The target is a response regulator transcription factor from Campylobacterales, possibly a single domain of it.

Target sequence: MNILIVEDYVIVAKQLAKFLKAEGYHCDVAFGYKEAQQLIDENHYALILLDWNLGDGDGLILLKEIRDMGIQTPVFMLSANSEVDDRVAVLDSGADDYLCKPYSTVELLARVRALLRRENSIKKTEITIGNVTLLESNREVFVGKEKIELTTAEFDLLELMMKNPNQVLTRYQLSEHINKSNYSVKHSNLVDVHVKNIRKKLQNKEFIKSIRGVGYKIGKSS

Starting minibinder: REKEELIELLTLIISSIELTILTVKEMIEEGVPKEEIEEYVESRIEIFGEGIEELIELYEKIIR

The predicted pose of the binder on its target:
């Protein structure tokens, strides 16, 4: 996945790119309005992190240009101003989210992950493995024709495993996925509890396989 | 402005350290092997060190 960072503070932009690369993202950096226009014209991005105040231009104007070109890439606006009217203006101009500077990297990464997950959900609205069907847009799960009620955490874990069939997901990866907004010291044990509850609700102990000492996976049906 | 950039860079470094601390706490609770935790921390410390060097240079520009 390729993220475009548009930020005229060169040092900040480079440091943010280093942190995002460490989190597994590929990043391009534009240090101004004109450079961003060129990169957007030449490349496709999964997400644009766009500073409102750019030394050579206005980020809100750039956002409007992007939308006028028909580009639907998610845009996450960054601004020093926290006023409600400014947030409304940003979203009315077609931004997907807004964050006030100075911002926490913890909050930034949580919002970036949410935006990128939402795009994937729109493109993959239905996942079926065996007799289990997951509807991403409605957050519904079916076993055959029967709708199964899952908690938010249970759904998120099942969704991650079903999107990554035949891949072992560690307890850490699973825990991180469900704990985006909460950093409780007890969350590691909750993954095992959630998997137990999912297995019970699906009435299929073998749908989710335990990989001793590592984590869990869902296999493709044969 | 250099003062705004200093504040943004400082906030970025501090919140990234906080993220690392929270992640390490989770790794410990989940029983992640000590060697994996150390590797994670070392990679993040390197990034923080580079950021701190840039922070110092920017601060020196401001007081001049």
């Amino acid at each position: 996945m390729n993220i475009l960072i548009v930020e005229d503070y060169v040092i900040v932009a480079k440091q943010l790119a280093k942190f995002l690369k460490a989190e597994g993202y590929h990043c391009d950096v534009a240090f101004g309005y004109k450079e961003a226009q060129q990169l957007i014209d030449e490349n496709h991005y999964a997400l644009i992190l766009l500073d409102w105040n750019l030394g050579d231009g206005d980020g809100l104007i750039l956002l409007k240009e992007i939308r006028d070109m028909g580009i639907q890439t998610p845009v996450f606006m960054l601004s020093a101003n926290s006023e409600v009217d400014d947030r409304v203006a940003v979203l009315d101009s077609g931004a997907d989210d807004y964050l006030c500077k100075p911002y926490s990297t913890v909050e930034l990464l949580a919002r970036v992950r949410a935006l990128l997950r939402r795009e994937n959900s729109i493109k993959k609205t239905e996942i079926t493995i065996g007799n289990v069907t997951l509807l991403e847009s409605n957050r519904e799960v079916f076993v055959g024709k029967e709708k199964i009620e899952l908690t938010t955490a249970e759904f998120d874990l099942l969704e991650l495993m079903m999107k990554n069939p035949n891949q072992v997901l560690t307890r850490y990866q699973l825990s991180e996925h469900i704990n985006k907004s909460n950093y409780s010291v007890k969350h590691s044990n909750l993954v095992d509890v959630h998997v137990k509850n999912i297995r019970k609700k699906l009435q299929n102990k073998e749908f989710i396989k335990s990989i001793r000492g590592v984590g869990y996976k869902i296999g493709k049906s044969s | 402005r250099e003062k705004e950039e200093l504040i943004e860079l400082l906030t970025l470094i501090i919140s990234s350290i906080e993220l690392t601390i929270l992640t390490v706490k989770e790794m410990i609770e989940e029983g992640v092997p000590k060697e994996e935790i150390e590797e994670y921390v070392e990679s993040r410390i390197e990034i923080f060190g580079e950021g701190i060097e840039e922070l110092i240079e920017l601060y020196e520009k401001i007081i001049r």

All structures and binding effects here are computed predictions, not measurements.

## Step 1: Leu9 and Glu30

As a variant of the starting design, our first reference, L9N+E30V is predicted to be a much weaker binder. Leu9, in the binder's first helix, lies against target Ile11 and Gln15, while binder Glu30 only grazes target Tyr172. The variant cannot be placed reliably. Losing a hydrophobic contact to polar asparagine is a plausible cause, but neither substitution is tested alone.

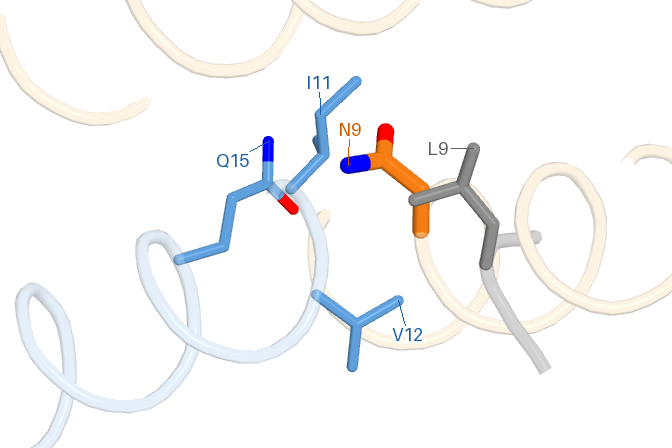
L9N beside target Ile11, Val12 and Gln15, with the old side chain gray, the new one orange and target residues blue. In every panel, a dashed line is a polar contact in that particular model; a bond that most other predictions lack is treated as absent in the text.

## Step 2: Glu5

The E5D form is expected to grip the target less tightly than the reference. Binder Glu5 rests on target Tyr9 and hydrogen-bonds to the backbone of target Ile11. Aspartate keeps the charge but is one carbon shorter, so it may not reach, although no dependable pose confirms this.

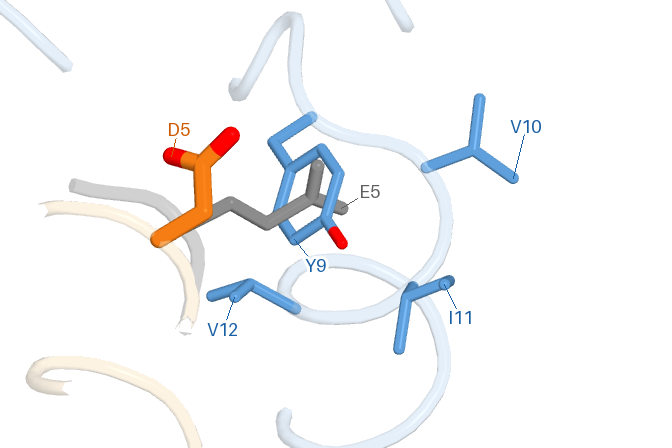
E5D near target Tyr9, Val10, Ile11 and Val12.

## Step 3: Ile47

The model output for I47W is severely impaired binding. Ile47, in the binder's second helix, sits against target Lys18 and Phe19, and its backbone hydrogen-bonds to target Gln15. Tryptophan is probably too bulky here, but the variant's placement is uncertain.

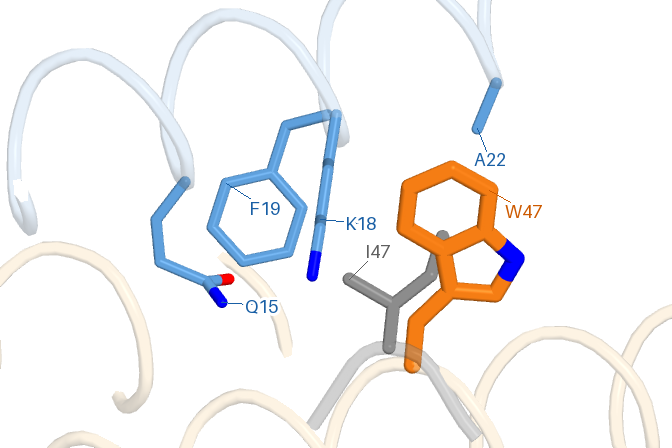
I47W near target Gln15, Lys18 and Phe19.

## Step 4: Leu12 and Glu30

Predicted affinity following L12F+E30P decreases sharply from the reference. Binder Leu12 nestles among target Gln15, Leu16 and Phe19, with a backbone hydrogen bond to target Thr105. Phenylalanine may crowd this site, and proline at the peripheral position 30 may disturb the binder's helix. No trustworthy pose emerges to support either explanation.

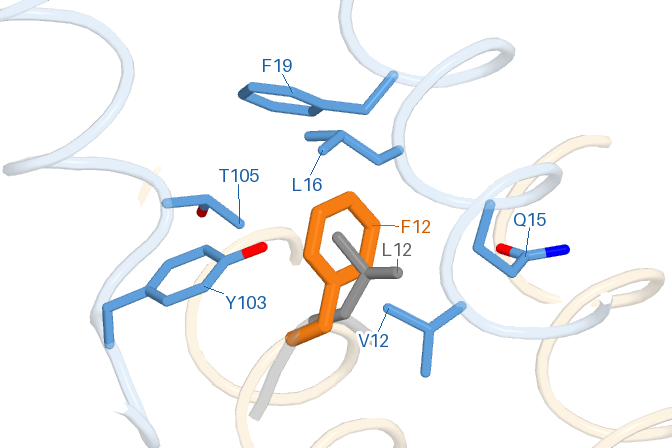
L12F among target Gln15, Leu16, Phe19 and Thr105.

## Step 5: Glu5 and Ile47

E5R+I47L is modelled as a weaker binder than the reference. Arginine reverses the charge of the side chain that bonds to the target's Ile11 backbone, and leucine changes the shape presented to target Lys18 and Phe19. Either could be responsible, and the new contacts are unresolved.

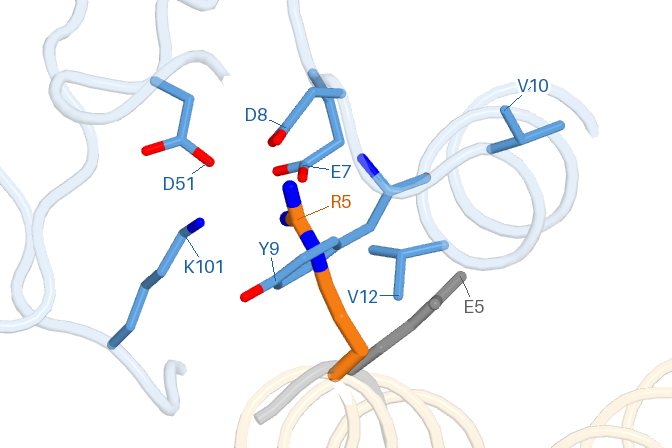
E5R laid onto the earlier pose, near target Glu7, Asp8, Tyr9 and Lys101.

## Step 6: Leu9

The L9R form is predicted to hold the target far less tightly. A long, charged side chain replaces the leucine covering target Ile11 and Gln15, and the binder finds no convincing position. Together with step 1, this suggests that the site prefers a hydrophobic partner.

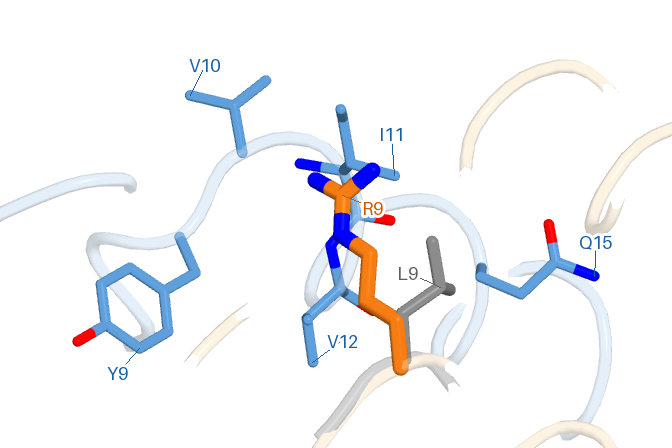
L9R laid onto the earlier pose, near target Tyr9, Ile11 and Gln15.

## Step 7: Arg44

For R44H, the model reports improved binding. Arg44, in the binder's second helix, forms a salt bridge with target Glu23 and a hydrogen bond to the backbone of target Ala22. Histidine gives these up, but still touches Ala22, meets target Phe19 and hydrogen-bonds to Glu23. Binder Tyr40 also gains a hydrogen bond to Glu23, while binder Glu5 and Leu12 lose theirs to the target. A compact ring may suit this partly hydrophobic surface better than a flexible chain. The R44H design becomes the reference.

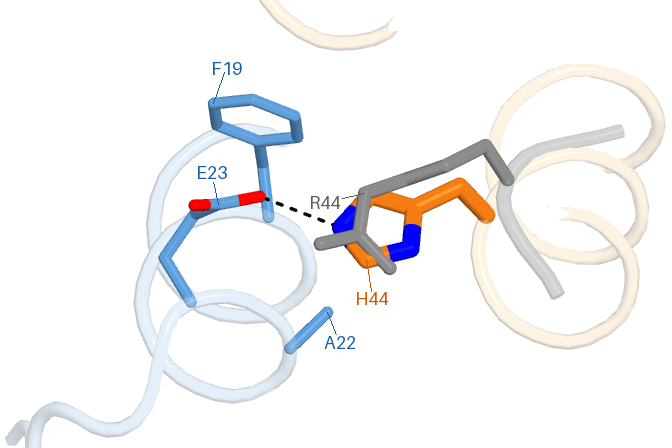
R44H beside target Phe19, Ala22 and Glu23.

## Step 8: Leu12

Computed affinity following L12F falls steeply from the new reference. Binder Leu12 contacts target Gln15 and Leu16, whereas the phenylalanine variant has no reliable placement. Unlike step 4, this isolates the substitution: the larger ring is costly without any accompanying proline.

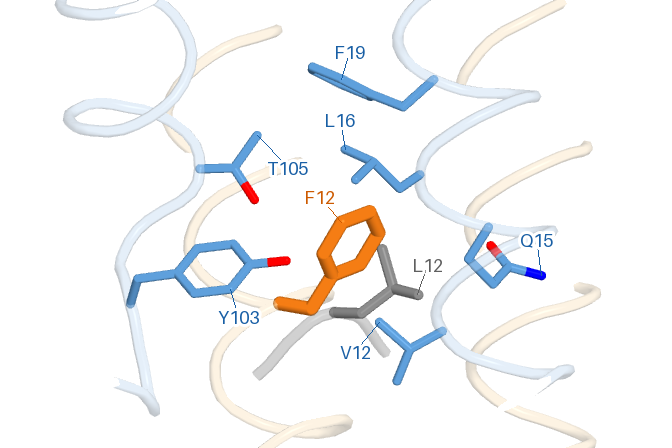
L12F near target Gln15, Leu16, Phe19 and Tyr103.

## Step 9: Ser15 and Ile47

S15T+I47V is predicted to be a stronger binder than the reference. Binder Thr15 keeps serine's contacts with target Ser104 and Thr105, including hydrogen bonds to the latter's backbone and side chain, while adding a methyl group. The smaller binder Val47 retains the contacts with target Gln15 and Lys18 and picks up Phe19. Elsewhere, binder Arg1 engages target Asp8 and Tyr9, and the binder's Gly51 backbone bonds to Gln15. The fit may be snugger, though neither substitution can take sole credit. Both are carried forward.

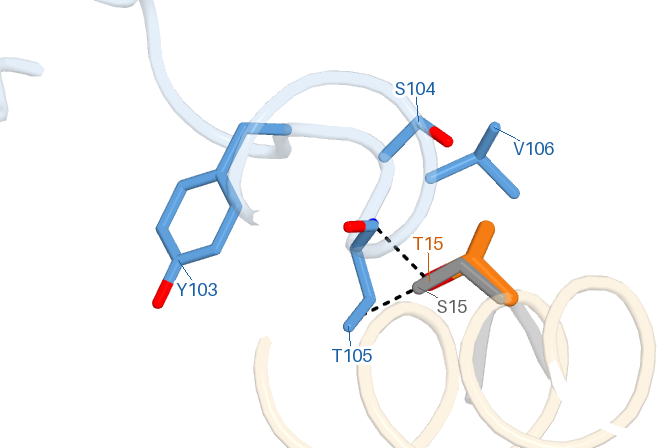
S15T beside target Ser104, Thr105 and Val106.

## Step 10: Leu12

The L12F form of this updated reference is expected to grip much less tightly. The ring keeps leucine's contacts with target Gln15 and Leu16 and adds Phe19 and Thr105. However, the binder shifts, and its Glu4 and Glu8 lose hold of target Tyr9. Making room for the ring appears to cost more than the added contacts return.

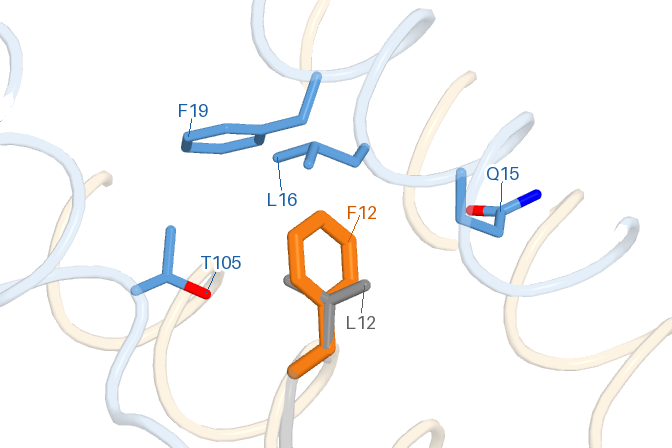
L12F near target Gln15, Leu16, Phe19 and Thr105, with the old binder laid onto the new pose.

## Step 11: Thr15

Modelling T15Y gives greatly impaired binding. Tyrosine lies along target Tyr103, Ser104 and Thr105 but lacks threonine's hydrogen bonds to Thr105, and binder Glu18 leaves target Val106. Both side chains carry a hydroxyl, but tyrosine presumably holds it too far out to do the same job.

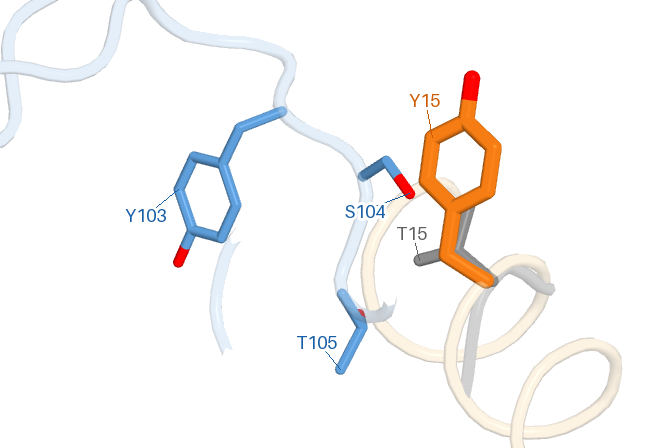
T15Y near target Tyr103, Ser104 and Thr105, with the old binder laid onto the new pose.

## Step 12: Glu4 and Tyr40

Following E4R+Y40G, predicted affinity drops far below that of the reference. Binder Glu4 and Tyr40 lean on and hydrogen-bond to target Tyr9 and Glu23, respectively. Arginine reverses the former's charge, while glycine removes the latter's side chain and can loosen a helix. Either may contribute, and the resulting pose is too uncertain to interpret.

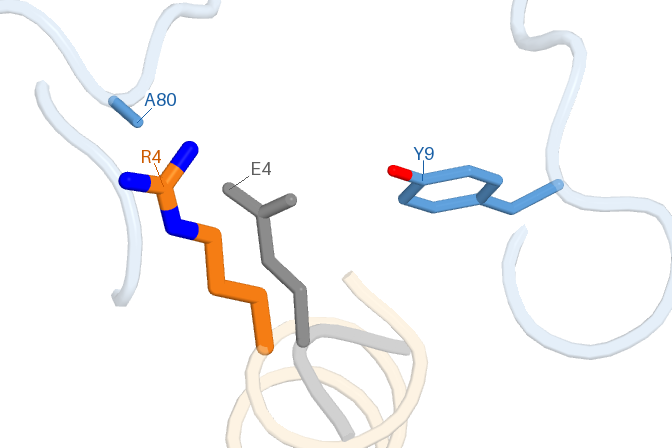
E4R near target Tyr9 and Ala80.

## Step 13: Ile13 and Tyr40

I13L+Y40Q is computed to be a far weaker binder than the reference. Binder Ile13 only brushes target Gln15, whereas leucine settles against Gln15 and Phe19. Binder Gln40 hydrogen-bonds to target Glu23 and the Ala22 backbone, but lacks tyrosine's packing. Despite other gains, binder Ser16 loses its hydrogen bond to target Thr105, and binder Leu19 and His44 leave target Phe19. These losses may dominate, but cannot be assigned to one substitution.

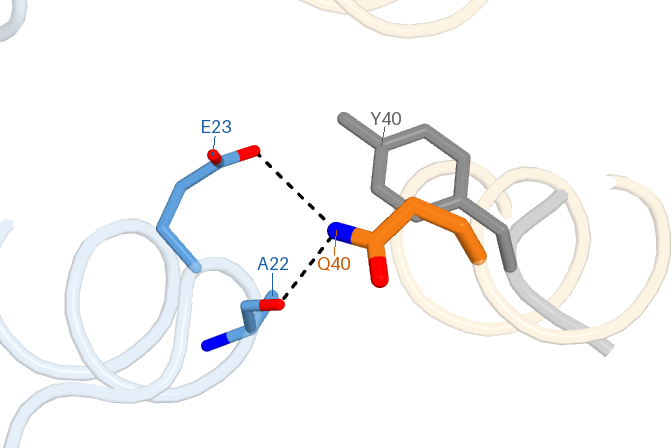
Y40Q beside target Ala22 and Glu23.

## Step 14: Leu19

The L19A form is predicted to grip the target more tightly. Leu19, in the binder's first helix, touches target Phe19, Thr105, Val106 and Leu109, while alanine reaches only Val106. The contacts alone do not explain the gain; perhaps a small, helix-favoring residue relieves crowding. L19A joins the reference.

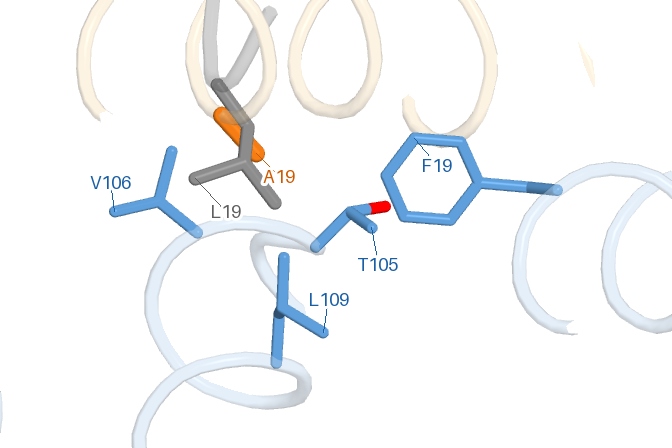
L19A near target Phe19, Thr105, Val106 and Leu109.

## Step 15: Leu12 and Tyr40

The model output for L12F+Y40R is strongly impaired binding. Binder Phe12 trades target Thr105 for Phe19, and binder Arg40 replaces tyrosine's hydrogen bond to target Glu23 with a salt bridge. Although other contacts appear, binder Glu4 loses target Tyr9 and binder Leu9 loses target Gln15. The resemblance to step 10 points toward phenylalanine, leaving arginine's own effect unknown.

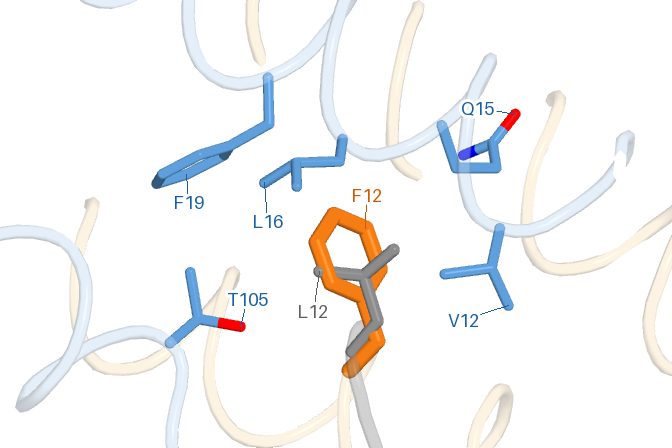
L12F among target Val12, Gln15, Leu16, Phe19 and Thr105.

## Step 16: Glu26

Predicted affinity following E26Q is roughly maintained. Binder Glu26 makes only glancing contact with target Arg113, and glutamine has no consistent partner, so this charge seems to contribute little. The reference keeps Glu26.

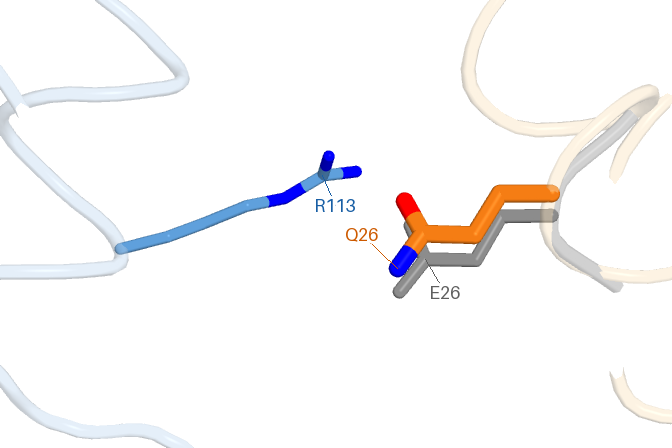
E26Q near target Arg113.

## What this target wants

The best design carries S15T+L19A+R44H+I47V and is predicted to bind far better than the start.

Final sequence: REKEELIELLTLIITSIEATILTVKEMIEEGVPKEEIEEYVESHIEVFGEGIEELIELYEKIIR

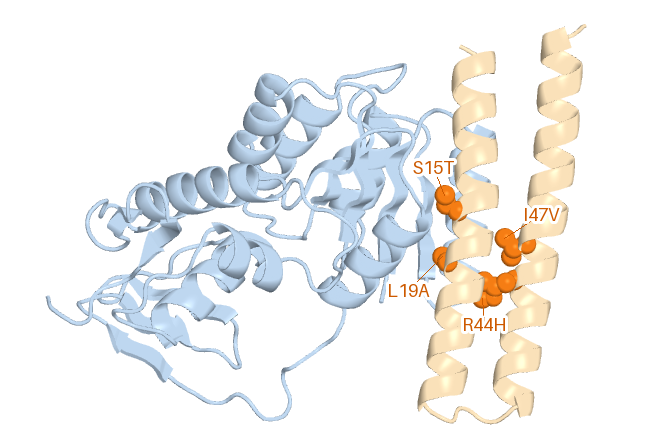
The final complex, with the target pale blue, the binder pale orange and side chains that differ from the start as orange spheres.

Along the binder's first helix, the predictions favor keeping Glu4, Glu5 and Glu8 around target Tyr9, with Glu8, which no step varies, also pairing with target Lys101. They favor leucine at binder positions 9 and 12, against target Ile11, Gln15 and Leu16. Binder position 15 suits a small hydroxyl-bearing residue that, like its neighbor Ser16, hydrogen-bonds to target Thr105. Position 19 does better with alanine than leucine opposite target Val106.

On the second helix, the favored design uses the polar rings of Tyr40 and His44 to engage target Glu23. His44, the compact Val47 and the unvaried Phe48 gather around target Phe19.

The predictions argue against large aromatics at binder positions 12, 15 and 47, arginine at 9 and a shortened acid at 5. Overall, they favor modestly sized side chains that preserve contacts along both helices, since a local gain can come with a greater loss elsewhere.